The starting design is an 82-residue minibinder that lays two helices against its target, a bacterial DUF721 domain-containing protein.

Target sequence: MKKIGQIIKNKNPFGGKTVLDEKTVFYIFAKVIQEEFGKQGNANLSPDFYKNGKIFVKTESSNWANELWLNRQKIIREINKELGMEEVKEIKLSK

Starting design: SAEERQRAMDRRVRKILRIFEKLINDFEDAIKGGRTDEGRILIYALSGVLKKLEKRTRDPADARRLRRLKARFQRLVRDHYQ

The binder's first helix runs from target loop residues V19, L20 and M85 to the helical surface around Y27 and K31. Its second helix meets target V19, D21, K23 and Y27. All structures and binding outcomes here come from computation, and none from measurement.

## Variant 1: M9E

Q: Binder M9, in the first helix, rests against target V19. What does M9E do?

A: Predicted binding is about the same, so the starting design remains the running best. E9 has no lasting target contact, and binder I16 leaves target M85. Binder I19 and A45 gain packing on target L20 and T24, respectively, which may offset those losses.

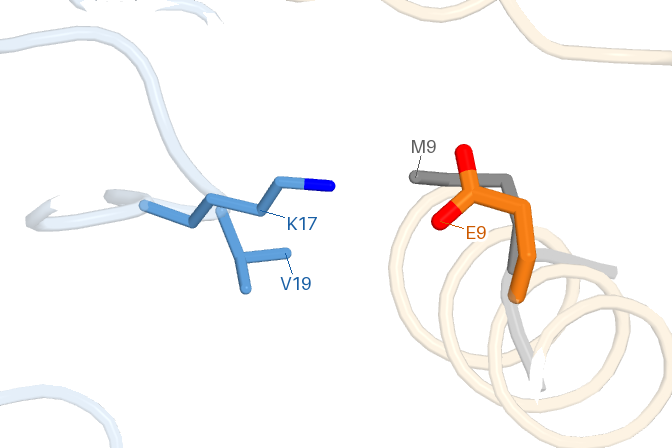
M9E near target K17 and V19, with the old side chain in gray, the new one in orange and target residues in blue. Each close-up shows one of several predicted models, with close polar atoms joined by dashes; the text counts only contacts that most of the models share.

## Variant 2: K15I

Q: Binder K15, also in the first helix, lies against target M85. How does K15I fare?

A: The predicted effect is neutral, and the mutation is not kept. I15 still touches M85, while binder M9 gains target F14 and binder I19 gains target L20. Lysine's hydrocarbon stem may already supply what isoleucine offers here.

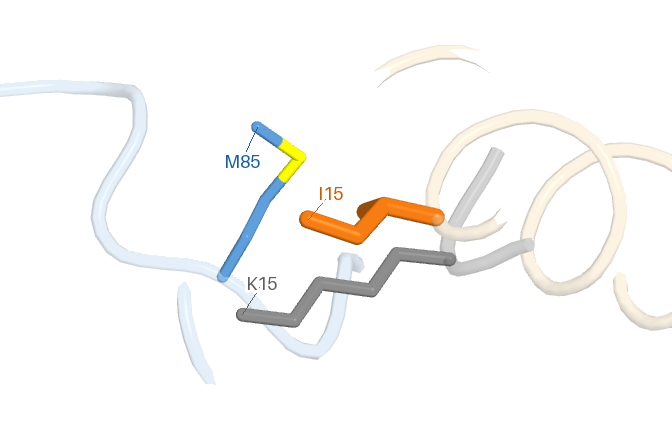
K15I beside target M85.

## Variant 3: A45D

Q: In the second helix, binder A45 sits against target K23. What follows from A45D?

A: It is predicted to destabilize the complex severely, and no reliable bound arrangement emerges. An acid beside lysine looks attractive, but there is probably too little room, and burying a charge strips it of water.

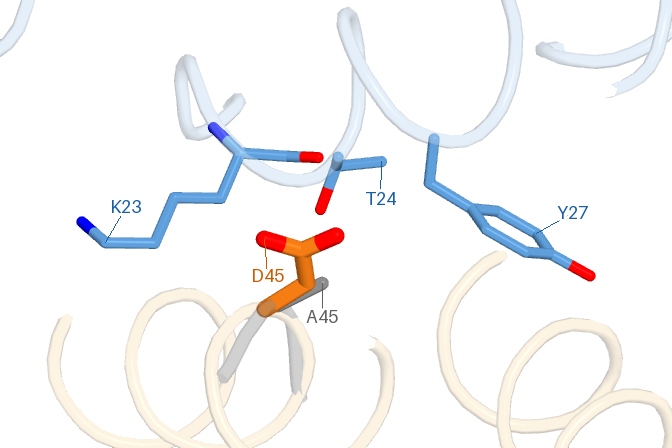
A45D overlaid on the earlier design's pose, with target K23, T24 and Y27.

## Variant 4: D26M

Q: Binder D26, in the first helix, touches and hydrogen-bonds to target Y27 and forms a salt bridge with K31. What happens with D26M?

A: Predicted binding is weaker, and the binder's placement becomes uncertain. Methionine can replace neither polar interaction, which likely explains the loss.

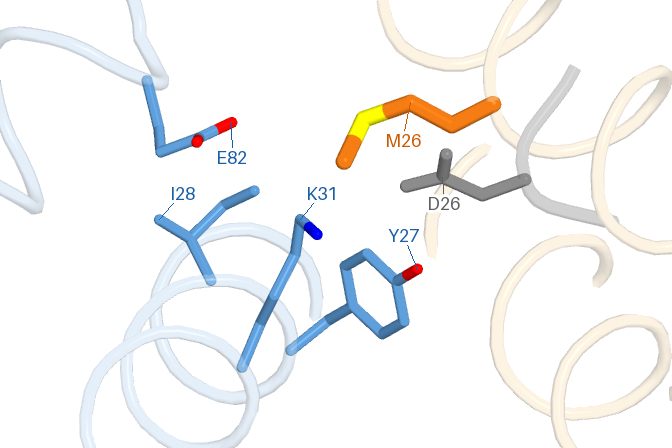
D26M among target Y27, I28, K31 and E82.

## Variant 5: G48N

Q: Binder G48, in the second helix, only grazes target D21. How does adding a side chain through G48N affect the starting design?

A: The mutation is expected to hurt. With no dependable model of the complex, the cause is unclear, though asparagine might crowd a close approach that glycine allows.

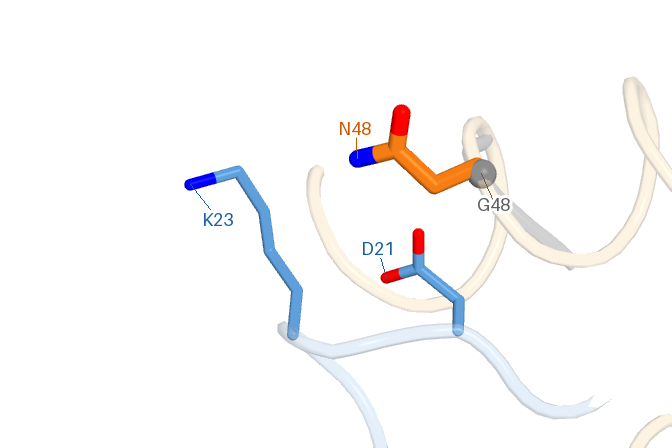
G48N beside target D21 and K23.

## Variant 6: R56H

Q: Further along the second helix, binder R56 brushes target F14, T18 and V19. What is the effect of R56H?

A: Predicted binding hardly changes, and R56 stays. Histidine retains only a faint contact with T18, suggesting that arginine's light contacts contribute little in this design.

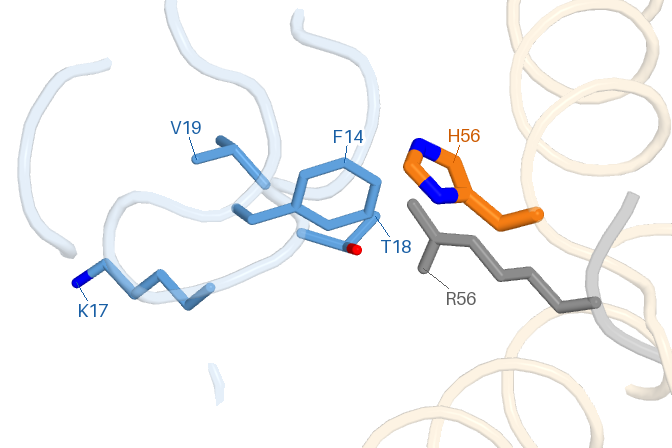
R56H near target F14, K17, T18 and V19.

## Variant 7: G48Y

Q: G48Y puts an aromatic ring where the binder's glycine just reaches target D21. What results?

A: The predicted effect is strongly negative, and the binder cannot be placed with confidence. Tyrosine does worse than asparagine on the same starting design, consistent with limited space.

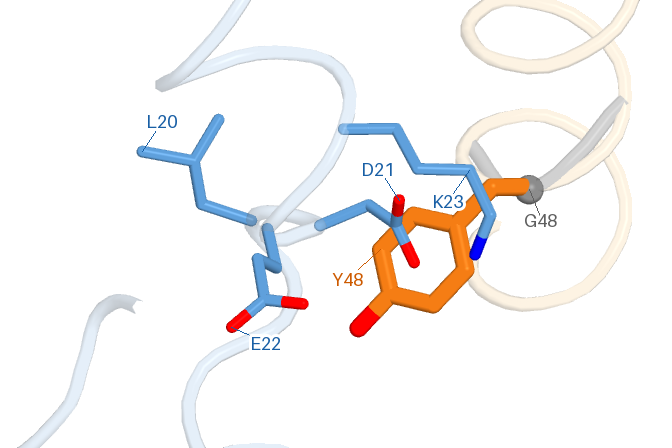
G48Y overlaid on the earlier design's pose, with target L20, D21, E22 and K23.

## Variant 8: Y44G

Q: Binder Y44, in the second helix, leans on target K23. What comes of removing its side chain with Y44G?

A: Predicted binding is much stronger, and this variant becomes the running best. G44 scarcely meets K23, but in the other helix binder M9 gains target P13 and F14, and binder I19 gains target L20. The bulky ring may have kept the binder from settling, so a residue that makes a contact can still be a liability.

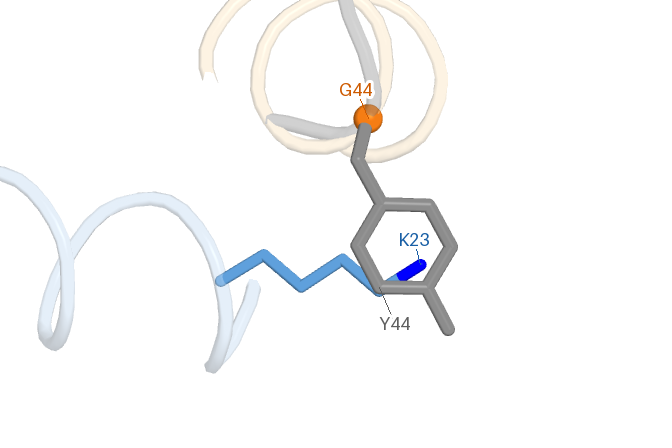
Y44G beside target K23.

## Variant 9: R12M

Q: With Y44G in place, binder R12 in the first helix touches target V19 and forms a salt bridge with E87. How does R12M compare?

A: It is predicted to stabilize the complex greatly and joins Y44G in the running best. M12 gives up the salt bridge and nestles among target P13, F14, V19 and M85, a nonpolar patch that probably suits methionine better than charged arginine.

Binder K22 also gains a hydrogen bond to the backbone of target E82 and moves away from the like charge of target K31, which may contribute. Binder I16 and L23 lose their packing on target L20 and T24, respectively.

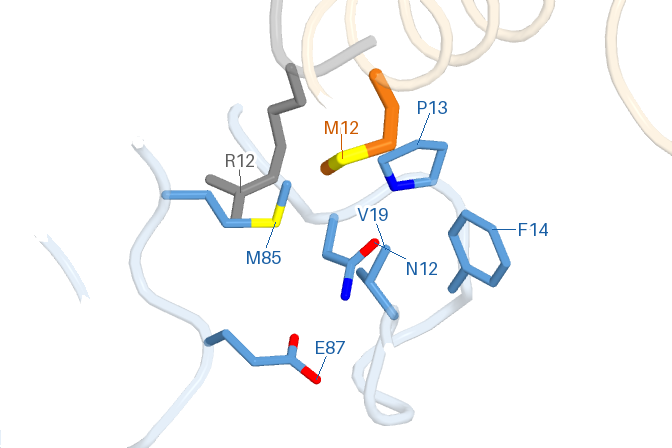
R12M among target P13, F14, V19, M85 and E87.

## Variant 10: A45K

Q: Binder A45 now touches target K23 and T24, and its backbone hydrogen-bonds to T24. What does A45K do?

A: It is predicted to impair binding badly, leaving no trustworthy bound structure. Repulsion from K23 is possible, but aspartate also fared poorly here, so crowding or charge burial is the likelier shared cause.

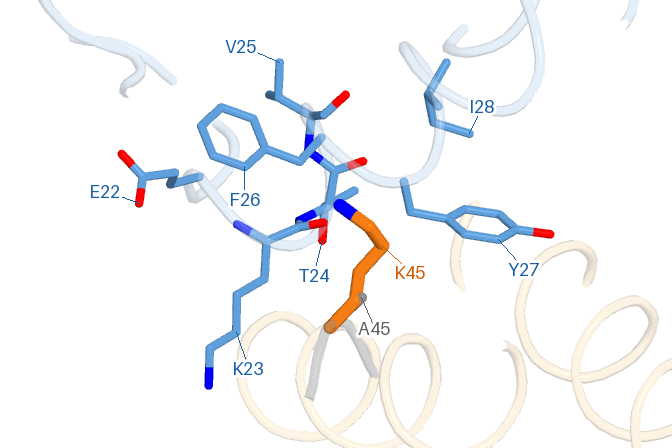
A45K overlaid on the earlier design's pose, with target residues E22 through I28.

## Variant 11: K52R

Q: Binder K52, in the second helix, lies along target V19 and L20 and hydrogen-bonds to the V19 backbone. What changes with K52R?

A: Predicted binding stays about level, and K52 is retained. Arginine preserves those contacts and adds a hydrogen bond to the backbone of target T18. That bond may merely replace one with water, bringing little net gain.

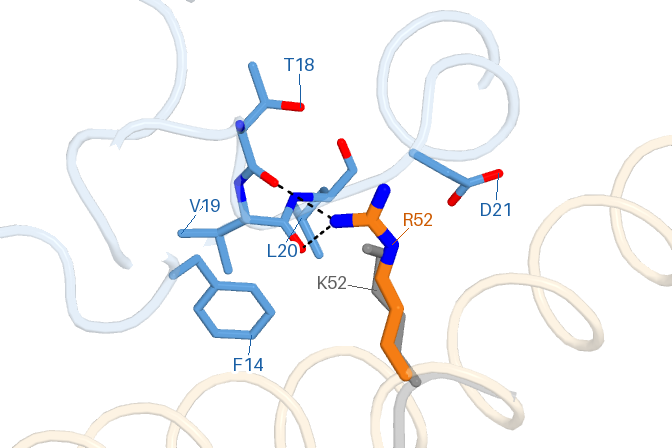
K52R near target F14, T18, V19, L20 and D21.

## Variant 12: A45I

Q: A45I puts a larger, uncharged side chain where the binder's alanine meets target K23 and T24. How does it fare?

A: The predicted effect is negative. I45 touches K23, T24 and also Y27, but the backbone hydrogen bond is gone. Binder I41, V49 and K52 lose their packing on target Y27, T24 and L20, respectively, suggesting that the extra bulk wedges the second helix away.

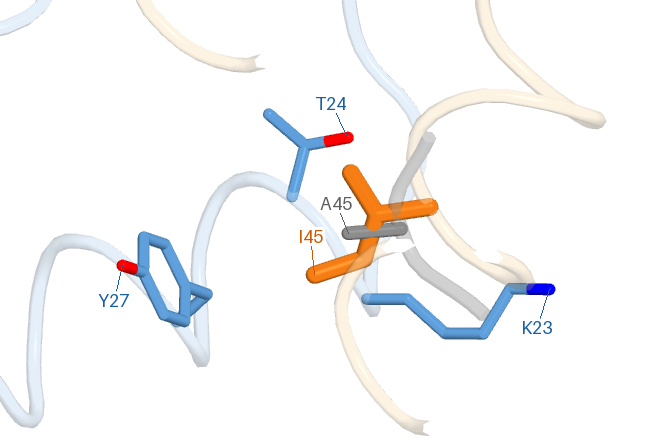
A45I beside target K23, T24 and Y27.

## Variant 13: A45E

Q: What about A45E, which places a longer acid than aspartate at this same contact with target K23 and T24?

A: Predicted binding is far weaker, with no convincing placement of the binder. Every larger residue tried here does worse than alanine, and the charged ones do worst, as would be expected of a tight site shielded from water.

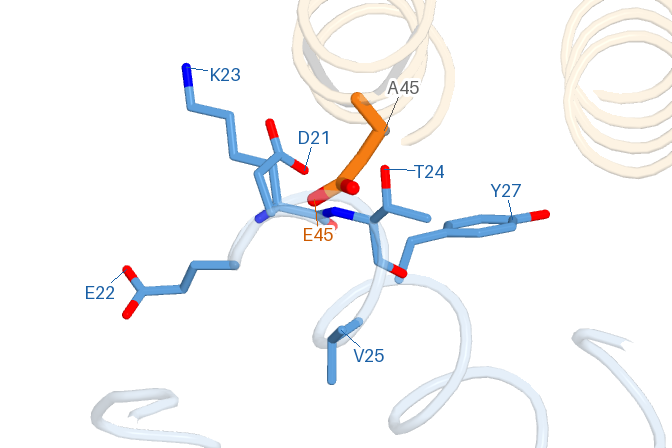
A45E overlaid on the earlier design's pose, with target D21 through V25 and Y27.

## Variant 14: I19L

Q: Binder I19, in the first helix, contacts target L20, L83 and M85. What does the change of shape in I19L bring?

A: It is predicted to improve binding and is carried forward with Y44G/R12M. L19 keeps L20 and L83, while both it and binder M12 lose M85. The contacts alone do not explain the gain. Leucine branches farther from the backbone and generally favors helices more than isoleucine, either of which might matter.

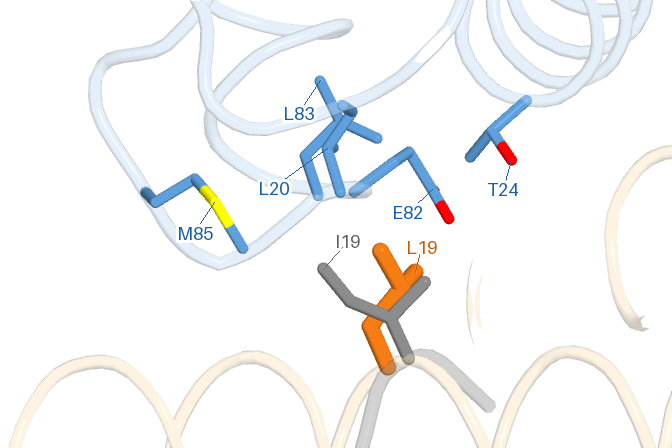
I19L among target L20, T24, E82, L83 and M85.

## Variant 15: A8D

Q: Binder A8, early in the first helix, skims target K11 and P13. What is the outcome of A8D?

A: It is expected neither to help nor to hurt, and is left out. D8 only brushes P13 and forms no salt bridge with K11, so this position seems peripheral.

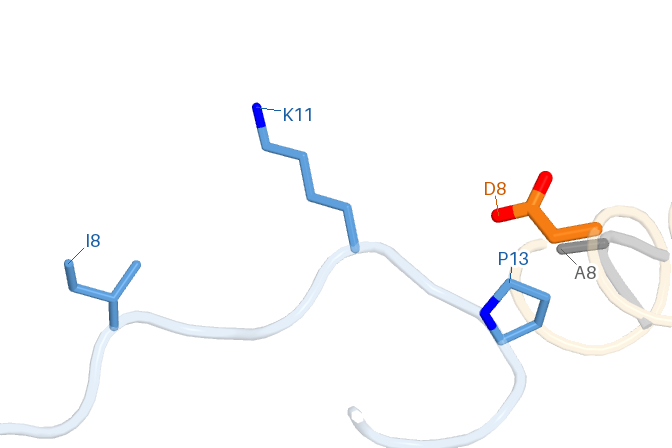
A8D near target I8, K11 and P13.

## Variant 16: K52M

Q: Binder K52 touches target V19 and L20 and donates a hydrogen bond to the V19 backbone. What follows from K52M?

A: There is little change in predicted binding, and the running best stands. M52 loses those contacts and only grazes target F14. Together with K52R, this suggests that hydrogen bonding here adds little stability.

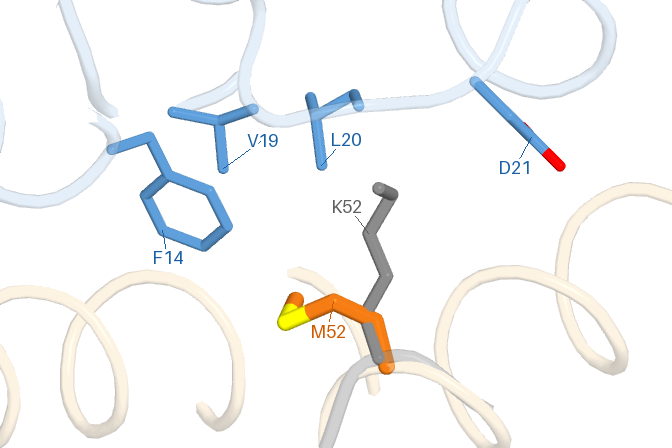
K52M near target F14, V19, L20 and D21.

## Variant 17: E38Q

Q: Binder E38, in the second helix, rests on target Y27 and hydrogen-bonds to it. How does E38Q compare?

A: The complex is predicted to be about as stable, and E38 remains. Q38 makes only slight contact with Y27, and binder A45 loses its packing on target K23. Unlike the interactions of binder D26, this hydrogen bond appears dispensable.

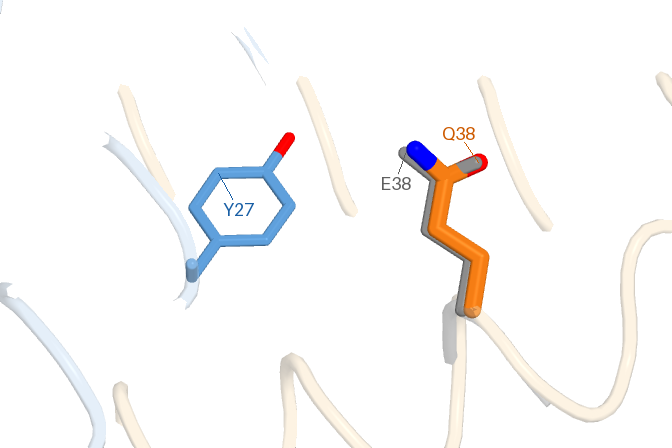
E38Q beside target Y27.

## Variant 18: R11S

Q: Binder R11, in the first helix, has no persistent contact with the target. What does R11S do?

A: The predicted effect is negligible, and the mutation is not adopted. Serine finds no steady partner either, as expected for a position outside the interface.

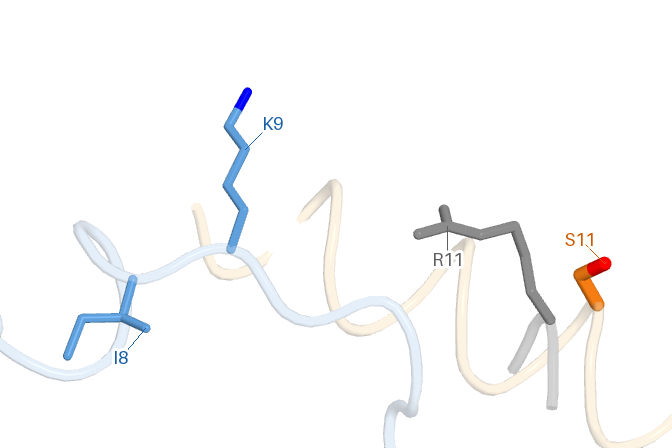
R11S with target I8 and K9.

## Variant 19: G48N

Q: Binder G48 still only grazes target D21. What happens when G48N is made on top of Y44G/R12M/I19L?

A: This time predicted binding is about unchanged, and glycine stays. N48 touches and hydrogen-bonds to D21, while binder A45 loses its backbone hydrogen bond to target T24, possibly an even trade. The same mutation was predicted to impair binding in the starting design, so its effect seems to depend on the rest of the interface.

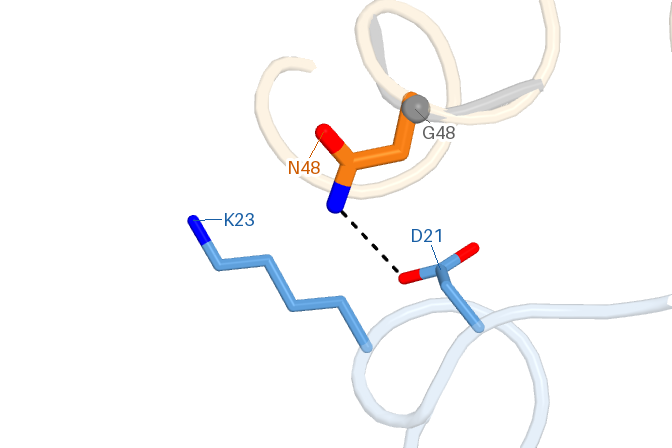
G48N with target D21 and K23.

## The best design

The best design overall carries R12M/I19L/Y44G. Its predicted binding is far stronger than that of the starting design, and its interface is modelled with confidence.

Final design: SAEERQRAMDRMVRKILRLFEKLINDFEDAIKGGRTDEGRILIGALSGVLKKLEKRTRDPADARRLRRLKARFQRLVRDHYQ

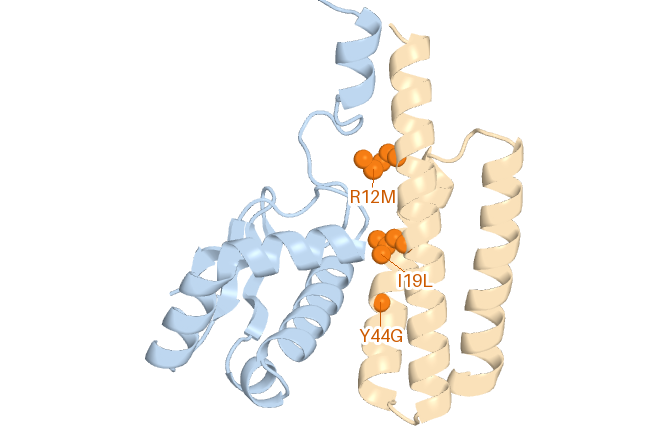
The whole final complex, with the target in pale blue, the binder in pale orange and the side chains changed by R12M/I19L/Y44G as orange spheres.

## What this target wants

Along the binder's first helix, the predictions favor nonpolar side chains facing the target's hydrophobic surface: methionine at 12 against target P13 and V19, and leucine at 19 against target L20 and L83. Binder M9 and I16 flank M12, although position 9 tolerates glutamate in the starting design. Further along, polar chemistry is favored. Binder D26 pairs with target Y27 and K31 and does better than methionine, while binder K22 pairs with target E82, a contact no variant tests directly.

On the second helix, the predictions favor small residues opposite target D21, K23 and T24: glycine over tyrosine at 44, alanine at 45 and glycine at 48, where asparagine is tolerated only in the improved design. Around them, binder I41 and L42 cover target Y27, and binder V49 meets target T24. The mutations tried at binder positions 8, 11, 15, 38, 52 and 56 make little predicted difference. The changes to avoid are a tyrosine ring at 44 or 48, added bulk and especially charge at 45, a return to arginine at 12, and loss of the polar contacts at 26.